Variants of a minibinder against phosphocarrier protein HPr

Target, phosphocarrier protein HPr: MISYKYVVSDKQGLHATNAMSLCRAASDYESSITLKGERKSADCKNVLALMSLGARQGECLELLVEGPDEDQAAGFLQGLMRTIL

Starting binder: SRIFLRALEDGLRYSEAGDRRAARRALRRGARRFRRIVRRLEAAGAEEEPEREALHRARIYLEALEALVETLERDPREFREDLRLIVRDARQ

Nothing here was measured; the structures and the effects on binding are all predictions.

The first substitution was T71R, in helix 3 of the binder, and its predicted effect was a tighter hold on the target. Thr71 had made no stable contact. Arg71 lay near the target's Arg24, which carries the same charge, and the binder's Leu68 lost contact with the target's Met20, so the contacts did not explain the gain. T71R was carried forward.

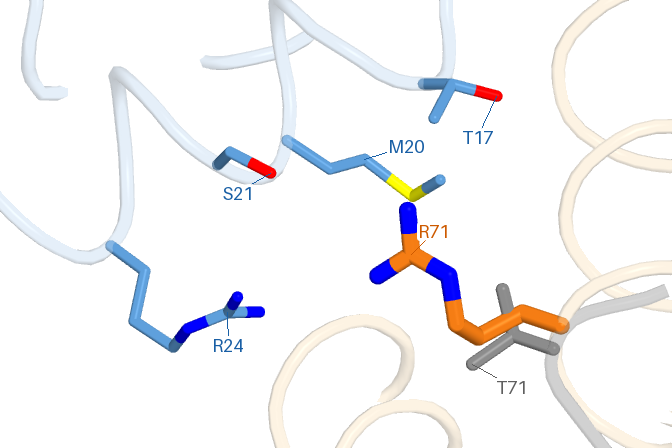
T71R, with the old side chain in gray, the new one in orange and target residues Thr17, Met20, Ser21 and Arg24 in blue. These views use one predicted model apiece and draw its polar contacts as dashes; the text counts only contacts that most of the models share.

For the R88T variant, the interface was predicted to bind far worse than in the best design so far. In helix 4, Arg88 had formed a hydrogen bond to the backbone of the target's Lys45, whereas Thr88 made no lasting contact. Threonine was probably too short to span that gap, and Arg88 was kept.

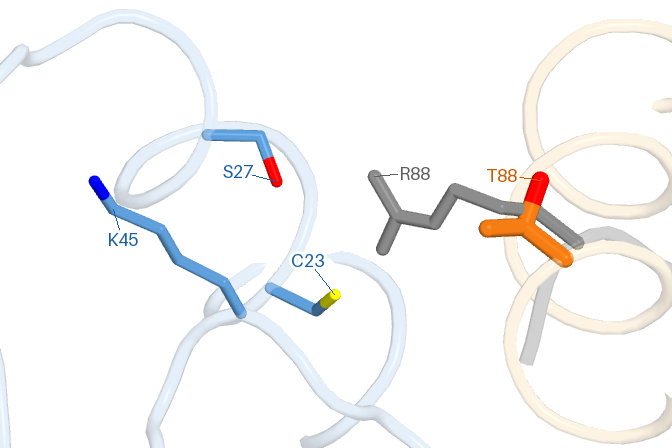
R88T with target residues Cys23, Ser27 and Lys45.

Predicted binding after I86L improved. Ile86, in helix 4, had rested against the target's Met20 and Val47; Leu86 met Val47 and Leu48 instead, and the binder's Leu68 regained its contact with Met20. The two side chains are equal in size, so moving the branch farther from the backbone may have given a better fit to this hydrophobic surface. Leucine also tends to suit helices better. The best design so far became T71R+I86L.

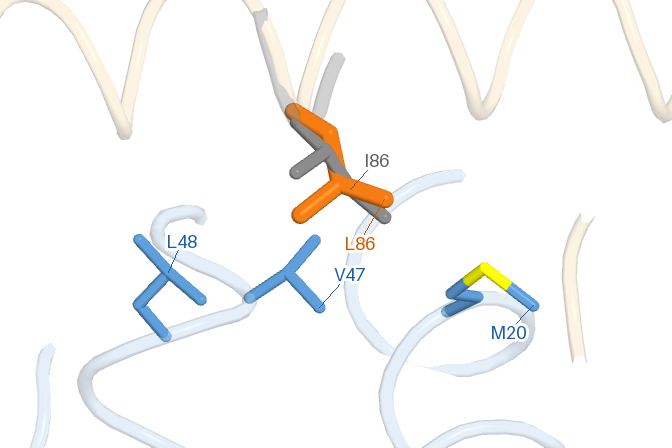
I86L with target residues Met20, Val47 and Leu48.

The substitution L85E made the modelled hold on the target much looser. In helix 4, Leu85 had lain against the target's Cys23 and Arg24. Glu85 touched only Arg24 and formed no salt bridge with it, while the binder's Leu68 parted from the target's Met20. A charged group was probably a poor replacement for nonpolar contact with Cys23, even with an opposite charge nearby. Leu85 stayed.

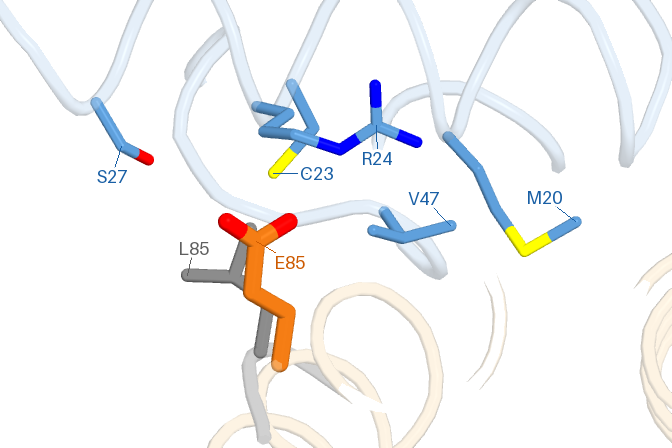
L85E with target residues Met20, Cys23, Arg24, Ser27 and Val47.

The A90L variant was predicted to bind far worse. Ala90, near the end of helix 4, had only grazed the target's Leu48, and Leu90 made fuller contact with it. Added hydrophobic contact would ordinarily help, so the contacts alone did not account for the loss, although the larger side chain may have crowded the interface. Ala90 was retained.

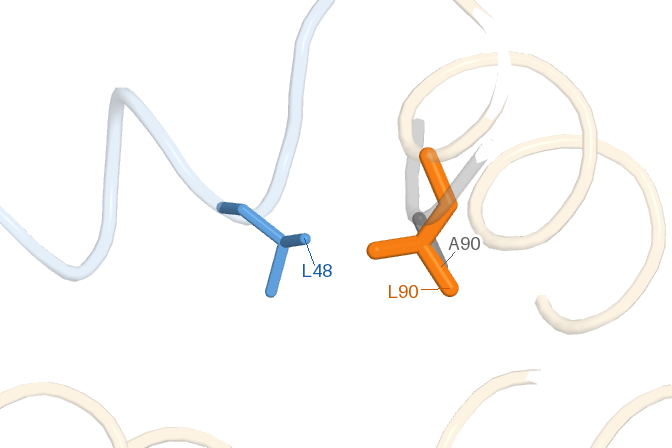
A90L beside the target's Leu48.

Computed binding after L85V was greatly reduced. Val85 touched the target's Met20 in place of Cys23 and Arg24, and the binder sat differently: its Ala64 lost contact with the target's Met51, its Leu68 with Met20, and its Glu78 no longer lay against Arg24. Valine is hydrophobic but shorter than leucine and less suited to a helix. Together with L85E, this suggested that position 85 needed a nonpolar side chain long enough to reach Cys23. Leu85 again stayed.

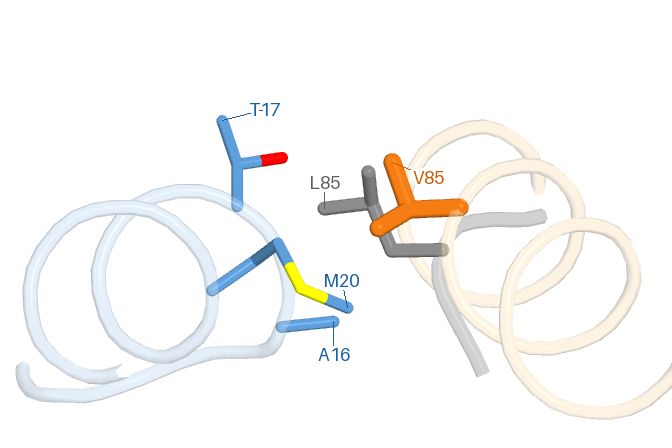
L85V with target residues Ala16, Thr17 and Met20, the old binder superimposed on the new pose.

With P50S, in helix 3, the predicted hold on the target was looser. Neither Pro50 nor Ser50 made steady contact with the target. The binder's Leu68 lost its contact with the target's Met20, but that had also happened with the favorable T71R, so the cause was unclear. An indirect effect on the shape of the helix was possible. Pro50 was kept.

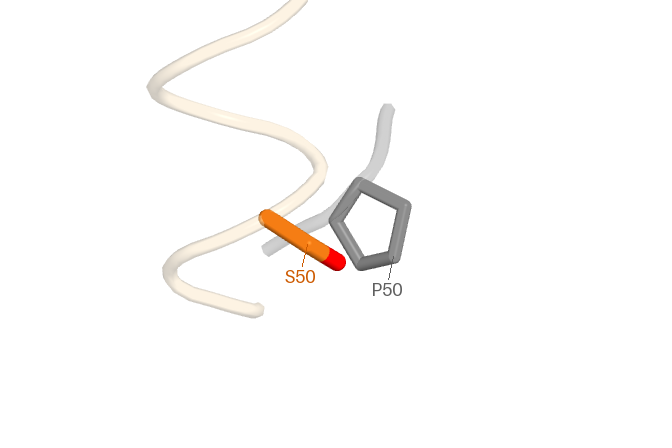
P50S, with no target residue near enough to be shown.

For the D82F variant, the interface was predicted to bind better. Asp82, in helix 4, had touched the target's Met20 and formed a salt bridge with Arg24. Phe82 gave up that bridge and settled against the target's Ala16, Met20, Val47 and Met51. Covering this hydrophobic patch with an aromatic ring probably outweighed the lost charge pair.

Changes elsewhere may have contributed. The binder's Arg71 left the like charge of Arg24 and formed a hydrogen bond with the target's Thr17, and the binder's His56 gained one to the backbone of the target's Ser52. Meanwhile, the binder's Glu63 and Leu68 lost their packing against Ala16 and Met20, respectively. The best design so far became T71R+I86L+D82F.

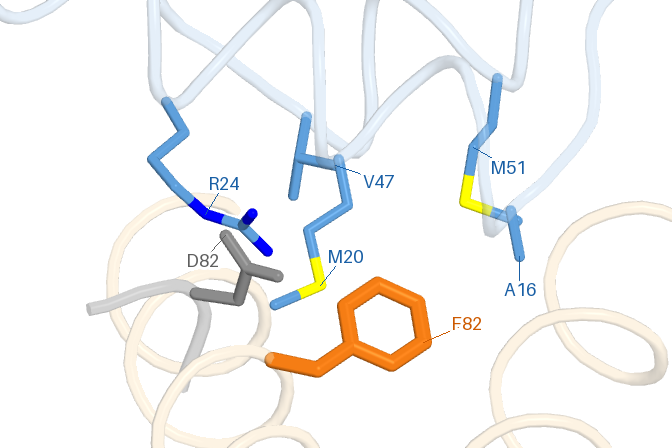
D82F with target residues Ala16, Met20, Arg24, Val47 and Met51.

Predicted binding after I60N fell sharply. In helix 3, Ile60 had sat against the target's Met51 and Ser52, and Asn60 reached only Met51. A polar amide probably matched the methionine less well than the hydrocarbon of isoleucine, besides leaving Ser52 without that contact. Ile60 was retained.

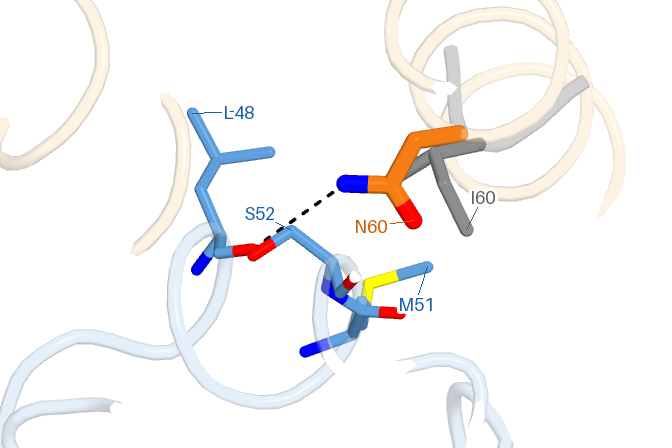
I60N with target residues Leu48, Met51 and Ser52.

The substitution F82R gave a far looser predicted hold. Phe82 had covered the target's Ala16, Met20, Val47 and Met51, but with Arg82 the binder could not be placed reliably, so its contacts were unknown. A positive charge would plausibly be unwelcome on that nonpolar patch, particularly with the target's Arg24 nearby. Phe82 stayed.

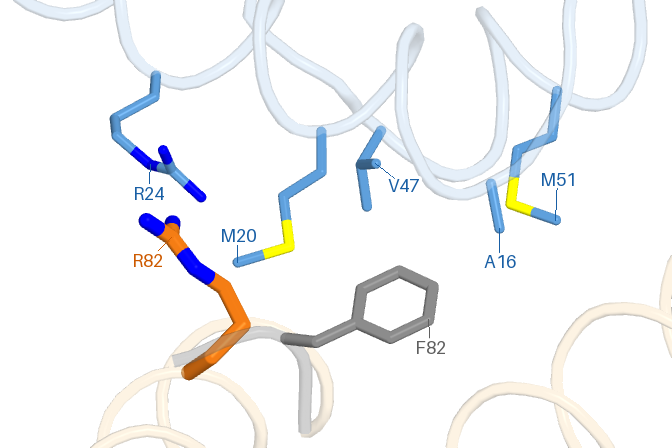
F82R superimposed on the earlier design's pose, with target residues Ala16, Met20, Arg24, Val47 and Met51.

The E78D variant was predicted to bind about as well as the best design so far. Glu78, in helix 4, had touched the target's Met20 and formed a salt bridge with Arg24. The shorter Asp78 kept the bridge and lost the Met20 contact, which suggested that charge mattered more than length here. With no clear gain, Glu78 was kept.

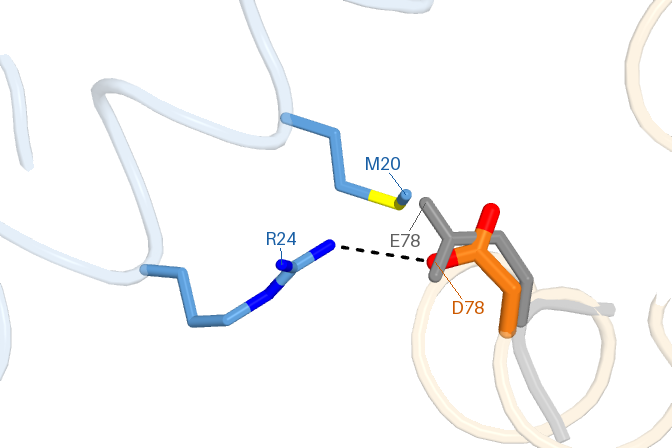
E78D with target residues Met20 and Arg24.

Modelled binding after D89Q was greatly reduced. In helix 4, Asp89 had contacted the target's Asn46 and formed a hydrogen bond to the backbone of Val47. Gln89 did the same and also bonded to the backbone of the target's Lys45, while the binder's Leu85 gained contact with Val47. However, the binder's Arg88 lost its own bond to Lys45, its Glu78 lost the salt bridge with the target's Arg24, and its Ala64 left the target's Met51. The longer, neutral side chain seemed to gain its new bond at the expense of the wider interface. Asp89 was retained.

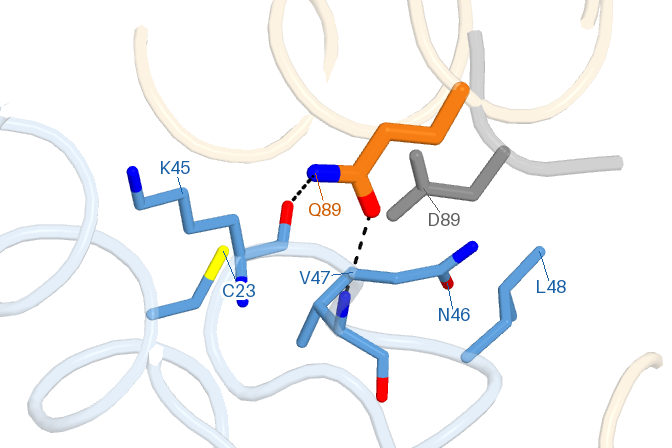
D89Q with target residues Cys23, Lys45, Asn46, Val47 and Leu48.

With I60R, the computed hold on the target was much looser. Arg60 still lay against the target's Met51 and Ser52, as Ile60 had, but the salt bridge between the binder's Glu78 and the target's Arg24 was lost. Taken with I60N, this suggested that reaching the same neighbors was not enough and that the site preferred a compact hydrophobic side chain. Ile60 stayed.

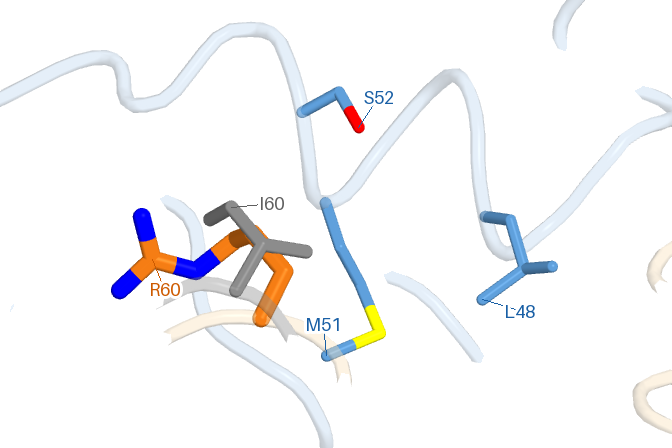
I60R with target residues Leu48, Met51 and Ser52.

For the F82W variant, the interface was predicted to bind about the same. Trp82 touched the target's Thr17 and Met20, giving up the contacts Phe82 had made with Ala16, Val47 and Met51, and the binder's Arg71 lost its hydrogen bond to Thr17. In exchange, the binder's His56, Glu63 and Leu85 gained packing against the target's Ser52, Ala16 and Arg24, respectively. The larger ring appeared to be accommodated through changes that roughly cancelled. Phe82 was kept.

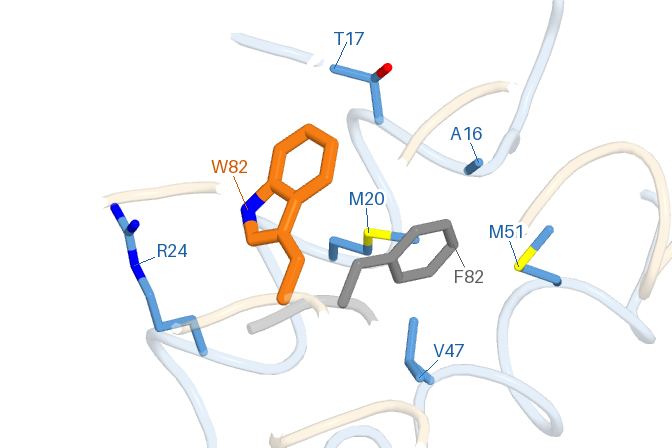
F82W with target residues Ala16, Thr17, Met20, Arg24, Val47 and Met51.

Predicted binding after R71Q was essentially unchanged. Arg71 had formed a hydrogen bond with the target's Thr17, whereas Gln71 only brushed the target's Met20. Neither that bond nor the positive charge therefore seemed essential in this design. Arg71 remained in place.

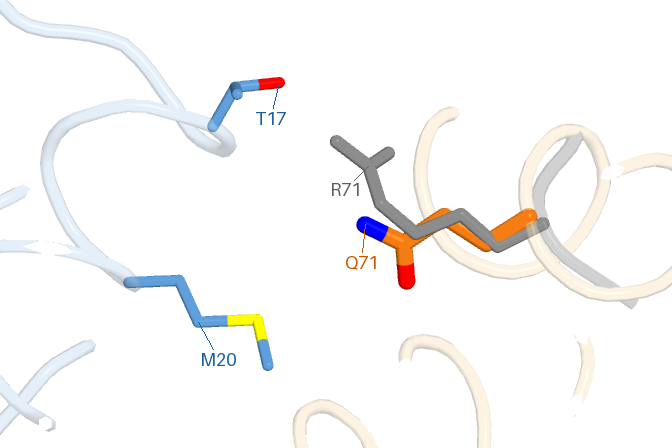
R71Q with target residues Thr17 and Met20.

The substitution F82Y loosened the predicted hold on the target. Tyr82 lay against the target's Met20 and Arg24 and formed a hydrogen bond with Ser21, leaving Ala16, Val47 and Met51. The binder's Glu63, Leu85 and Leu86 gained packing against Ala16, Arg24 and Met20, respectively, while its Arg71 lost the bond to the target's Thr17. Tryptophan had left the same patch without a clear penalty, so the move alone did not explain the loss; the cost of taking a polar hydroxyl out of water may have contributed. Phe82 was retained.

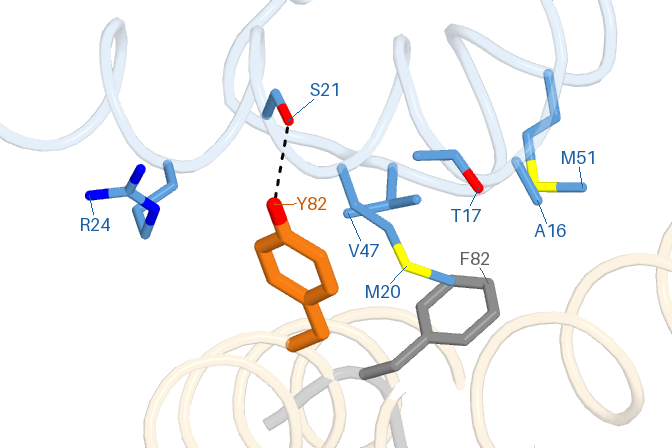
F82Y with target residues Ala16, Met20, Ser21, Arg24, Val47 and Met51.

The E63F variant was predicted to bind far worse. In helix 3, Glu63 had rested against the target's His15 and Met51 and formed a hydrogen bond to the backbone of Ala16. Phe63 made no stable contact, and the binder's Glu78 lost its salt bridge with the target's Arg24. A carboxylate can accept a hydrogen bond from a backbone amide, a role the phenyl ring probably could not fill. Glu63 was kept.

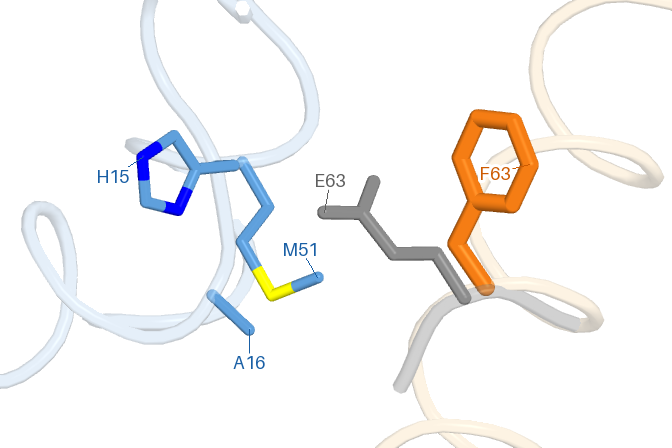
E63F with target residues His15, Ala16 and Met51.

The best design overall was T71R+I86L+D82F. It was predicted to bind far better than the starting binder, and its interface was modelled with confidence.

Final binder: SRIFLRALEDGLRYSEAGDRRAARRALRRGARRFRRIVRRLEAAGAEEEPEREALHRARIYLEALEALVERLERDPREFREFLRLLVRDARQ

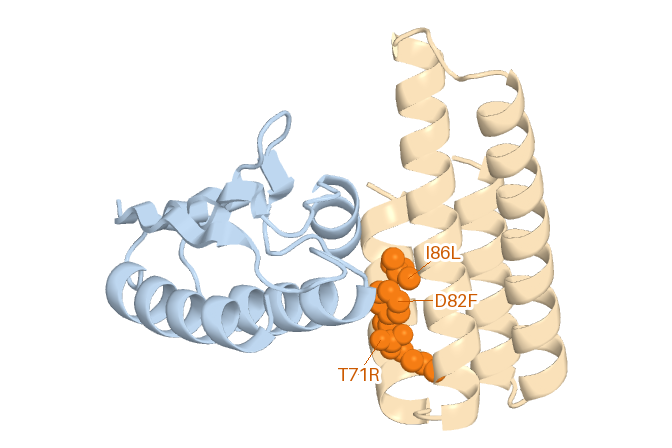
The whole final complex, with the target in pale blue, the binder in pale orange and the side chains that differ from the start as orange spheres.

The predictions favored a binder whose helices 3 and 4 covered the target's nonpolar surface at Ala16, Met20, Cys23, Val47, Leu48 and Met51 with well-fitting hydrophobic side chains. On the binder, this meant phenylalanine at position 82, with tryptophan about as good, along with isoleucine at 60, leucine at 85, and leucine in preference to isoleucine at 86.

Around that center, they favored polar side chains able to reach the target's backbone: the binder's Glu63 to Ala16, Arg88 to Lys45 and Asp89 to Val47. Acidic residues at binder positions 78 and 81 paired with the target's Arg24, and either glutamate or aspartate served at 78. At binder position 71, arginine was preferred to threonine, and glutamine did about as well as arginine.

The binder substitutions to avoid, according to the predictions, were polar or charged residues at 60, 82 and 85, including tyrosine at 82; shorter side chains at 85 and 88; glutamine at 89; and bulky hydrophobic residues at 63 and 90. Serine in place of Pro50 was also disfavored, although that position made no steady contact with the target.